# Minibinder variants against a UPF0033 domain-containing protein

The target was a UPF0033 domain-containing protein, or possibly one domain of it: MAEIEIDTRGETCPVPLVECRKALRKAAPGDEVTVLGTHPASKKEIPMACKALGLEIVGVEEKDDEWKIKIKR

The starting design was an 82-residue minibinder: DDPADRQLVKADRVMRRIAREEGSARIARIFRKAHAIVILQNALPPGPDPSDREIARDVMRVMRRNGMEERIARRFRREALQ

Predicted structure:
């Protein structure tokens, strides 16, 4: 299992989603992808899309205006 | 960079323009949902990058499932394939 972290803080749509896609394509099954961000819309969109596609969300953390979403490949 | 990323960004730009011109929060919500689903769908499984036509087809499918008017869906397809 590898852990891949993508920092998209300060970025707006569609960058967090595009970077999430890139990381998921590089990840092997069982790897974890963590997306760091600050854009409120992406905080909602990433988990919603994961749920629709059957991707497991391992954790969601929020502090101040920052969020962290961890996805299992 | 990644060719699929350019195509997905293009589709997003078209959606944003249409939603802005329509002035409808409902249209904007459906577009954002369809875009997020299609973008992450194209991460799995790893394979050939999708064409503009395939991206537009998949976005239209999600939009129609979510009640998007056919007029708006067809406008999106037309403009995304220009």
């Amino acid at each position: 299992m590898a852990e891949i972290e993508i920092d998209t803080r300060g970025e707006t749509c569609p960058v967090p989603l595009v970077e999430c896609r890139k990381a998921l394509r590089k990840a092997a099954p069982g790897d974890e992808v963590t997306v760091l961000g600050t854009h409120p819309a992406s905080k909602k969109e990433i988990p919603m899309a994961c749920k629709a596609l059957g991707l497991e969300i391992v954790g969601v953390e929020e502090k101040d205006d920052e969020w962290k979403i961890k996805i299992k490949r | 960079d990644d060719p699929a990323d350019r195509q997905l960004v293009k589709a997003d730009r078209v959606m944003r323009r249409i939603a802005r011109e329509e002035g409808s929060a409902r249209i904007a919500r459906i577009f954002r949902k369809a875009h997020a689903i299609v973008i992450l769908q194209n991460a799995l499984p790893p394979g050939p990058d999708p064409s503009d036509r395939e991206i537009a087809r998949d976005v239209m499918r999600v939009m129609r499932r979510n009640g998007m008017e056919e007029r708006i869906a067809r406008r999106f397809r037309r403009e995304a394939l220009q």

The site was mostly helical. Target residues Leu17, Val18, Cys20, Leu24, Met48, Ala49, Ala52 and Leu53 offered a nonpolar surface, while Arg21, Lys22 and Arg25 supplied positive charge. Cys13, Pro14 and Leu55 lay in target loops, and Arg73 on a strand.

In the starting design, the binder's second helix laid Ala36, Ile37, Ile39, Leu40, Ala43 and Leu44 against this surface. Binder Asp2, Asp5 and Asp49 formed salt bridges with the target's basic helical residues. All structures here were predicted, and effects on binding were computed from their interfaces rather than measured. Each variant was made from the best design so far and compared with it.

1. Pro46Glu left the binder about as likely to bind as before, by the model. This proline, in the loop after the second helix, had only grazed target Arg25 and Arg73. Glutamate could in principle pair with either arginine, but it found no lasting partner, and the backbone hydrogen bond from binder Gly47 to target Arg25 disappeared. The mutation was not kept.

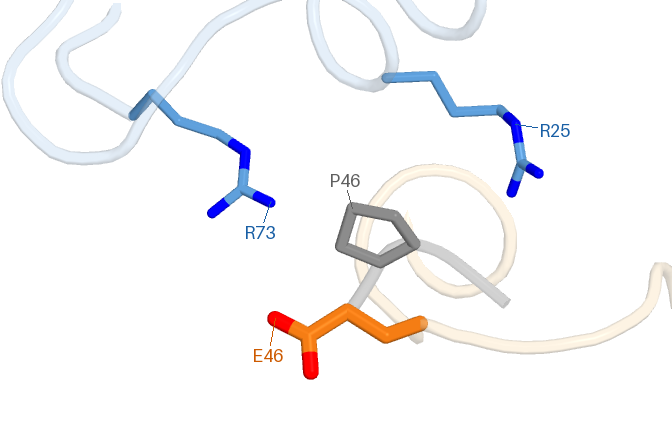
Pro46Glu, with the old side chain in gray, the new one in orange, and target Arg25 and Arg73 in blue. Here and below, any dashes link polar atoms that lie close in one sampled model; the discussion ignores those that don't recur across predictions.

2. Val14Thr made no appreciable difference to the predicted likelihood of binding. Neither valine nor the similarly shaped, more polar threonine made steady contact with the target from this position in the first helix, which probably explains the indifference. The starting design remained the best so far.

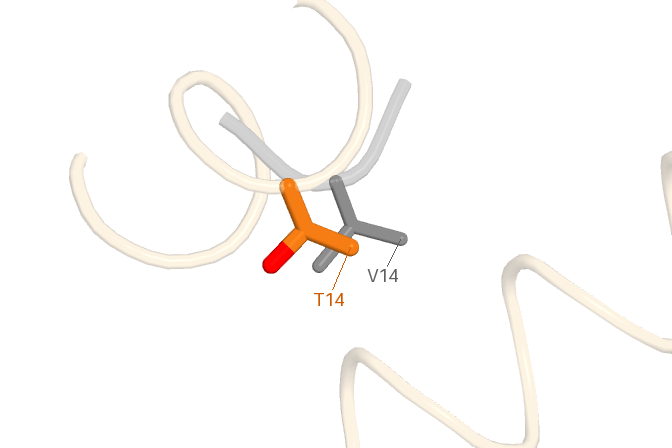
Val14Thr, with no target residue near enough to be drawn.

3. With Ile39Thr, the model rated the binder far more likely to bind. Isoleucine, on the second helix, had rested against target Leu17; threonine kept that contact and also met Val18 and Arg21. Binder Val9 gained contact with target Pro14, and binder Pro46 with target Arg25, while binder Leu8 left target Arg21. The smaller side chain, still branched near the backbone, may have let the helices settle together more closely. This variant became the best design so far.

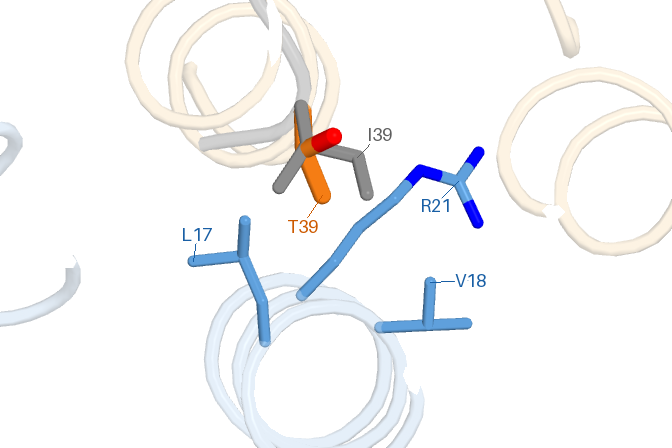
Ile39Thr beside target Leu17, Val18 and Arg21.

4. Pro46Trp lowered the predicted likelihood of binding. The loop proline now lay against target Arg25, whereas tryptophan held no steady contact. Binder Leu44 also came away from target Leu55 and Arg73, and binder Gly47 lost its hydrogen bond to target Arg25. Despite new polar contacts elsewhere, exchanging a rigid proline for a bulky ring seems to have unsettled the loop and the adjoining helix end.

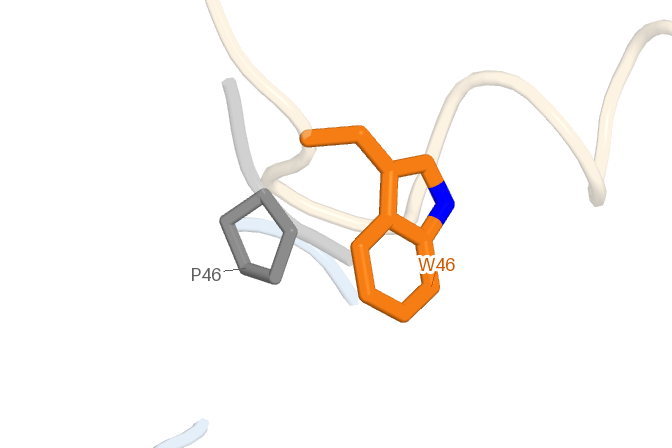
Pro46Trp, with the old binder laid onto the new pose and no target residue close enough to draw.

5. Ala43Asp made binding far less likely, by the model. Alanine's methyl group, on the second helix, had nestled against target Arg21 and Leu24; aspartate merely brushed target Arg73. Binder Asn42 and Pro46 lost their contacts with target Arg25, and binder Leu44 left target Leu55. Although arginines were nearby, this spot was probably too tight and too nonpolar for a carboxylate.

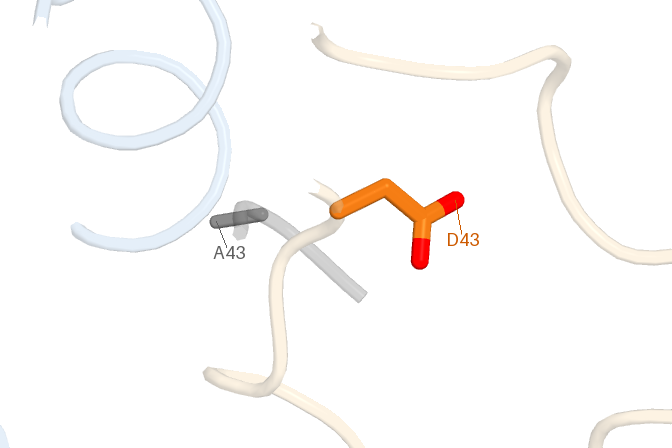
Ala43Asp, with the old binder superimposed on the new pose and no target residue within drawing range.

6. After Asp2Ser, the predicted chance of binding was essentially unchanged. The aspartate near the binder's N-terminus had formed a salt bridge with target Arg21, which serine scarcely reached. Binder Asp1 took over from Asp5 in pairing with target Lys22, though it also approached the like-charged target Glu19. The Asp2 bridge appeared dispensable, perhaps because other aspartates still served Arg21. Serine was not carried forward.

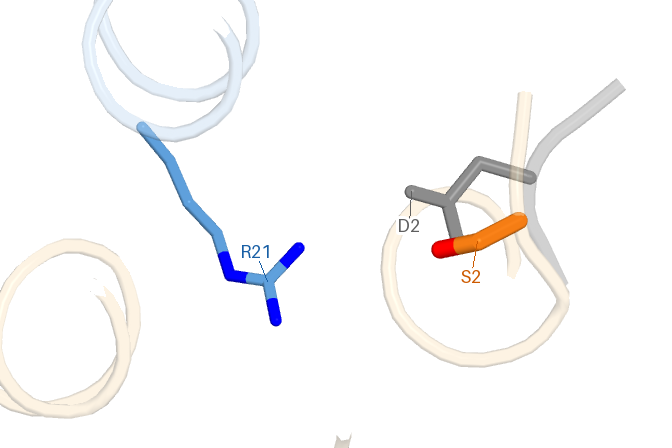
Asp2Ser near target Arg21.

7. The Thr39Gln variant was far less likely to bind, according to the model. Glutamine retained threonine's contacts with target Leu17, Val18 and Arg21, and even added a hydrogen bond to Arg21. However, binder Asp5 no longer lay against target Val18 and Lys22, and binder Val9 left target Pro14. Taken with the isoleucine result, this suggested that a side chain larger than threonine kept the first helix from seating well.

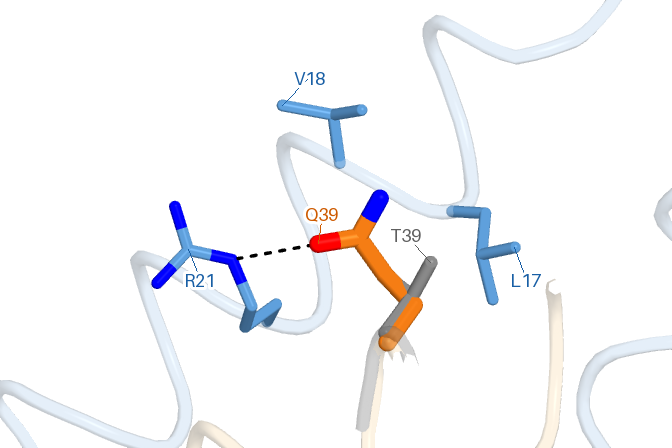
Thr39Gln with target Leu17, Val18 and Arg21.

8. Asp12Tyr reduced the modelled likelihood of binding. Aspartate, on the first helix, had touched target Pro14, and tyrosine extended the contact to target Cys13. In exchange, binder Val9 lost target Pro14 and binder Pro46 lost target Arg25. The ring may have displaced existing packing at this target loop more than it added to it.

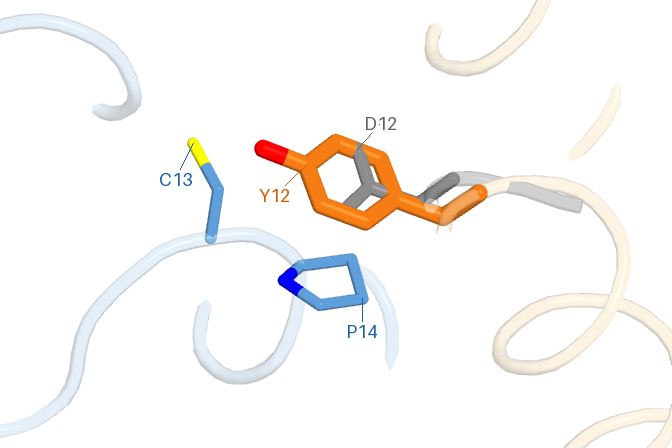
Asp12Tyr beside target Cys13 and Pro14.

9. Ala4Trp left the design far less likely to bind in the prediction. Alanine, on the first helix, had hardly reached target Arg21, while tryptophan lay against it. Binder Thr39 lost target Val18, and binder Pro46 lost target Arg25. Aromatic rings often pair well with arginine, but this one may have crowded an already busy residue. The contact changes alone did not explain so large a drop.

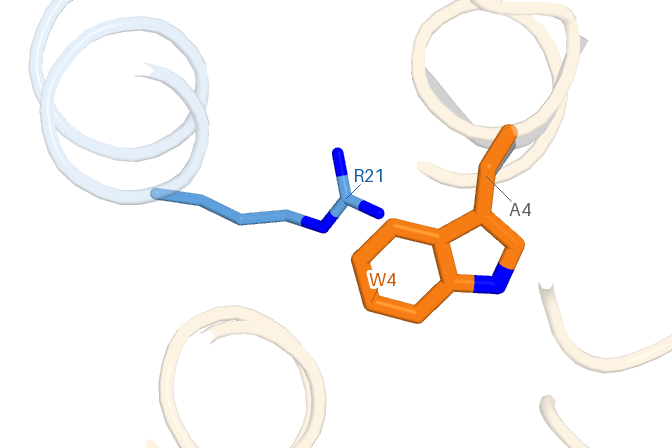
Ala4Trp next to target Arg21.

10. For Asp12Trp, the model found binding less likely. Like tyrosine, tryptophan reached target Cys13 as well as Pro14, and the same binder Val9 and Pro46 contacts disappeared. A new backbone hydrogen bond between binder Asn42 and target Arg21 did not compensate. Both aromatic variants pointed to a cost from added bulk or from lost negative charge, without separating the two.

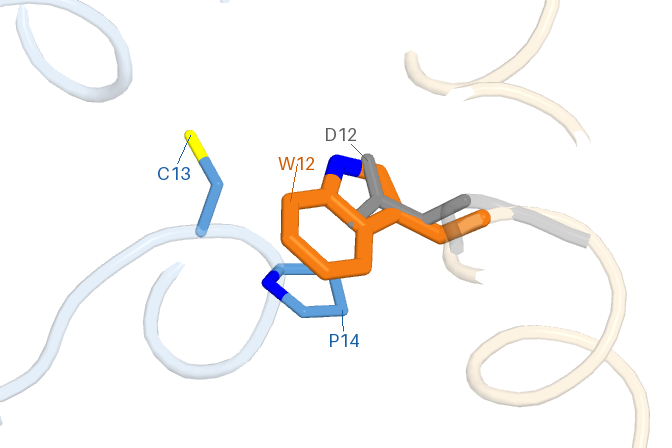
Asp12Trp with target Cys13 and Pro14.

11. Asn42Arg sharply cut the predicted likelihood of binding. Asparagine, late in the second helix, had made a backbone hydrogen bond to target Arg25. Arginine lost it and only skimmed target Arg21 and Arg25, and binder Pro46 also left Arg25. A long, positive side chain was probably repelled by this basic patch.

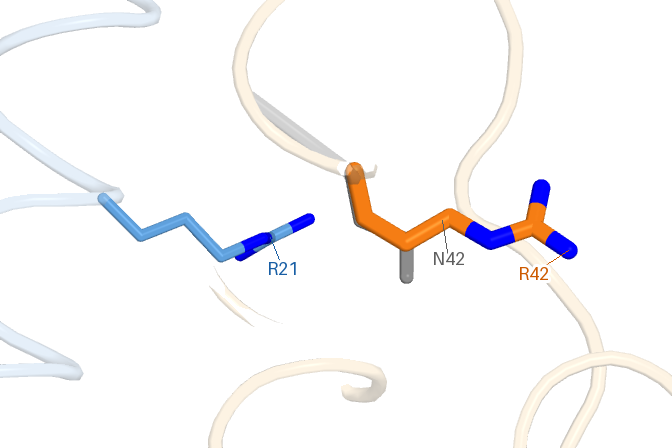
Asn42Arg near target Arg21.

12. Leu40Glu made the binder far less likely to bind, by the model. Leucine had reached from the second helix into the middle of the site, against target Leu17, Cys20, Arg21 and Ala49. The variant could not be placed reliably on the target, so no new contacts could be read. The likely cause was the cost of burying a charge in a largely hydrophobic pocket.

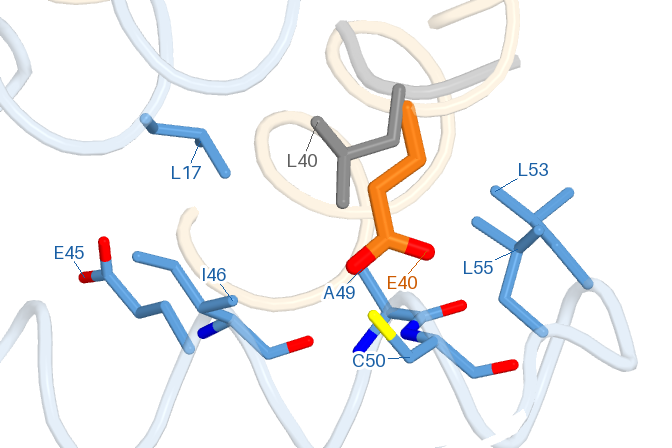
Leu40Glu laid onto the earlier design's pose, among target Leu17, Glu45, Ile46, Ala49, Cys50, Leu53 and Leu55.

13. With Leu44Phe, binding was predicted to be less likely. At the end of the second helix, phenylalanine preserved leucine's contacts with target Leu55 and Arg73 and added target Leu24, while binder Pro46 slipped off target Arg25. The flat ring may have fitted less comfortably than leucine, but the contacts gave no clear reason.

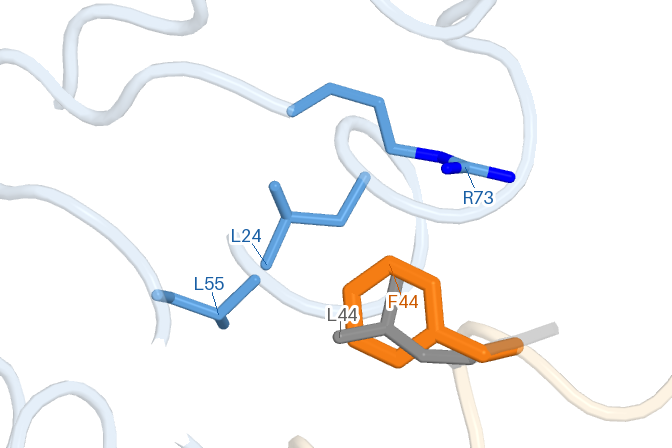
Leu44Phe among target Leu24, Leu55 and Arg73.

14. Asp49Tyr came out less likely to bind in the model. The binder's loop aspartate had formed salt bridges with target Arg21 and Arg25; tyrosine simply leaned on Arg25. Binder Val9 and Pro46 also lost their contacts with target Pro14 and Arg25, respectively. Lost charge pairing, added bulk or both could have been responsible.

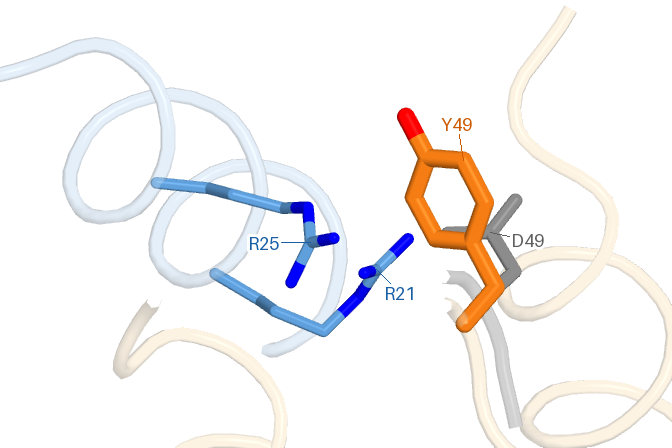
Asp49Tyr beside target Arg21 and Arg25.

15. The model judged Leu40His far less likely to bind. Histidine stayed against target Leu17, Cys20 and Ala49, trading Arg21 for Leu53. Binder Ile37 left target Met48, and the salt bridges from binder Asp2 to target Arg21 and from binder Asp5 to target Lys22 broke. As with glutamate, a polar group seemed poorly suited to this pocket, even when it could be fitted inside.

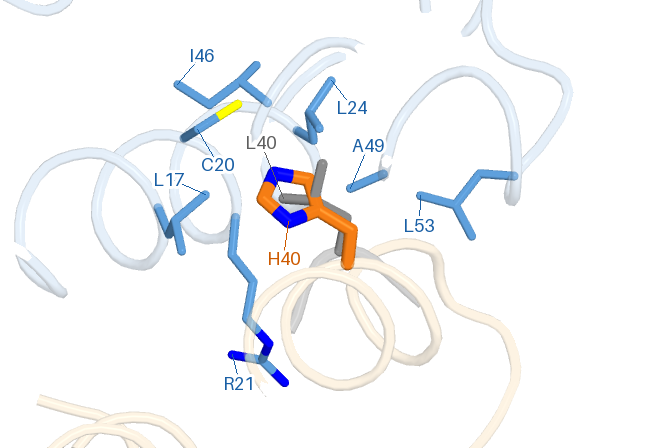
Leu40His among target Leu17, Cys20, Arg21, Leu24, Ile46, Ala49 and Leu53.

16. Asn42Ser made the design more likely to bind, by the model. Serine hydrogen-bonded to target Arg21 in place of asparagine's backbone bond to target Arg25. Binder Ala43 gained contact with target Arg25, and binder Leu44 formed a backbone hydrogen bond with target Arg73, although some contacts lapsed, including binder Leu40's with target Arg21. A short, neutral hydroxyl side chain plausibly fitted among the arginines better than either larger residue. Carrying Ile39Thr/Asn42Ser, this became the best design so far.

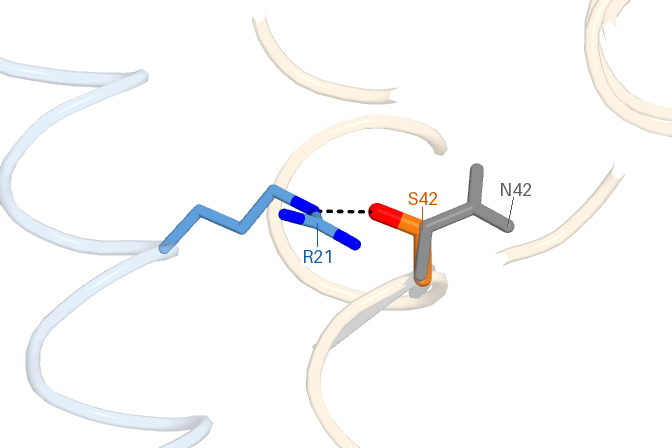
Asn42Ser next to target Arg21.

17. Asp49Gly left the predicted likelihood of binding about level and was not kept. Glycine gave up the salt bridges to target Arg21 and Arg25, but binder Asp2 picked up one with Arg25, which may have compensated. The aspartate therefore looked replaceable here. Tyrosine's earlier cost might have come from its bulk, although that variant also lacked Ser42.

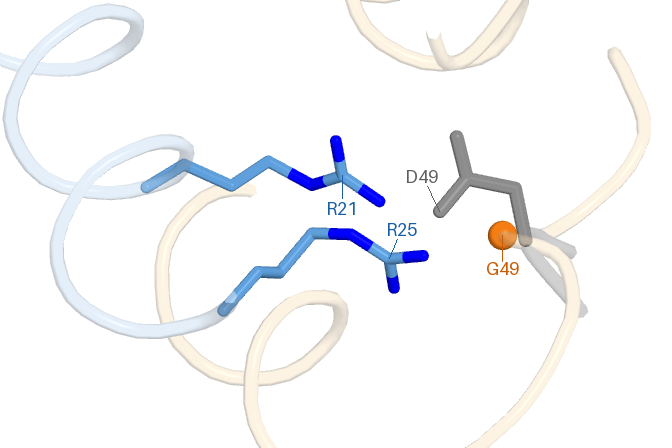
Asp49Gly near target Arg21 and Arg25.

18. Ala43Glu was far less likely to bind, as modelled. Alanine had been tucked against target Arg21, Leu24 and Arg25, whereas glutamate kept no stable contact. Binder Ser42 lost its hydrogen bond to target Arg21, and binder Leu44 lost both its contact with target Leu55 and its backbone bond to target Arg73. This echoed the aspartate result and suggested that a larger, charged residue pried this end of the helix away.

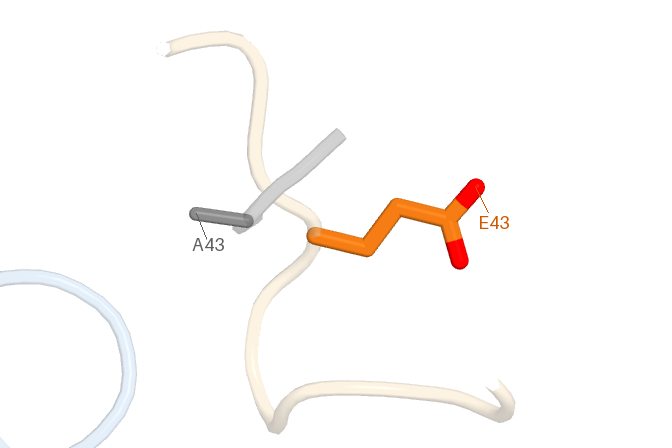
Ala43Glu, with the old binder laid onto the new pose and no target residue near enough to show.

The best design overall was Ile39Thr/Asn42Ser, which had a confidently predicted interface and was, by the model, far more likely to bind than the start: DDPADRQLVKADRVMRRIAREEGSARIARIFRKAHAIVTLQSALPPGPDPSDREIARDVMRVMRRNGMEERIARRFRREALQ

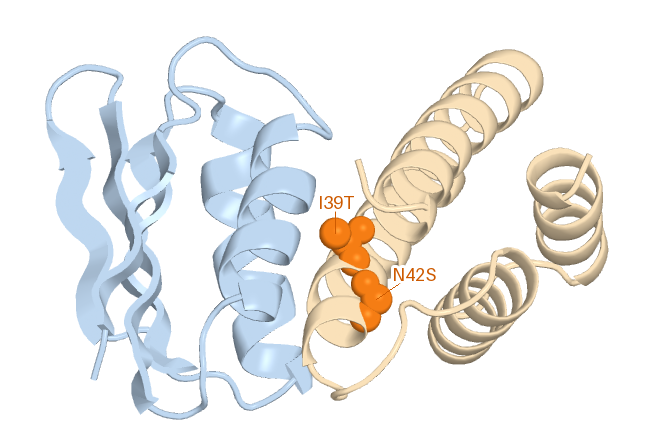
The whole final complex, with the target in pale blue, the binder in pale orange, and the Ile39Thr/Asn42Ser side chains as orange spheres.

The predictions favored a binder whose second helix sat closely on the target's nonpolar surface. Binder Leu40 was central, beside target Leu17, Cys20 and Ala49, and appeared to need a hydrophobic side chain. Position 39 did best with compact threonine, position 42 with serine able to hydrogen-bond to target Arg21, position 43 with small, nonpolar alanine, and position 44 with leucine over phenylalanine. Binder Lys33, Ala36, Ile37 and Gln41 completed this face but were not varied.

Around that core, binder Asp1, Asp5 and Asp49 met target Lys22, Arg21 and Arg25 in the final complex, although individual salt bridges seemed interchangeable. The predictions argued against polar or charged residues at binder position 40, acids at 43, arginine at 42 and longer side chains at 39. They also disfavored large aromatics at binder positions 4, 12, 46 and 49, even where these touched more of the target. What they favored was a snug hydrophobic centre with small side chains beside target Arg21.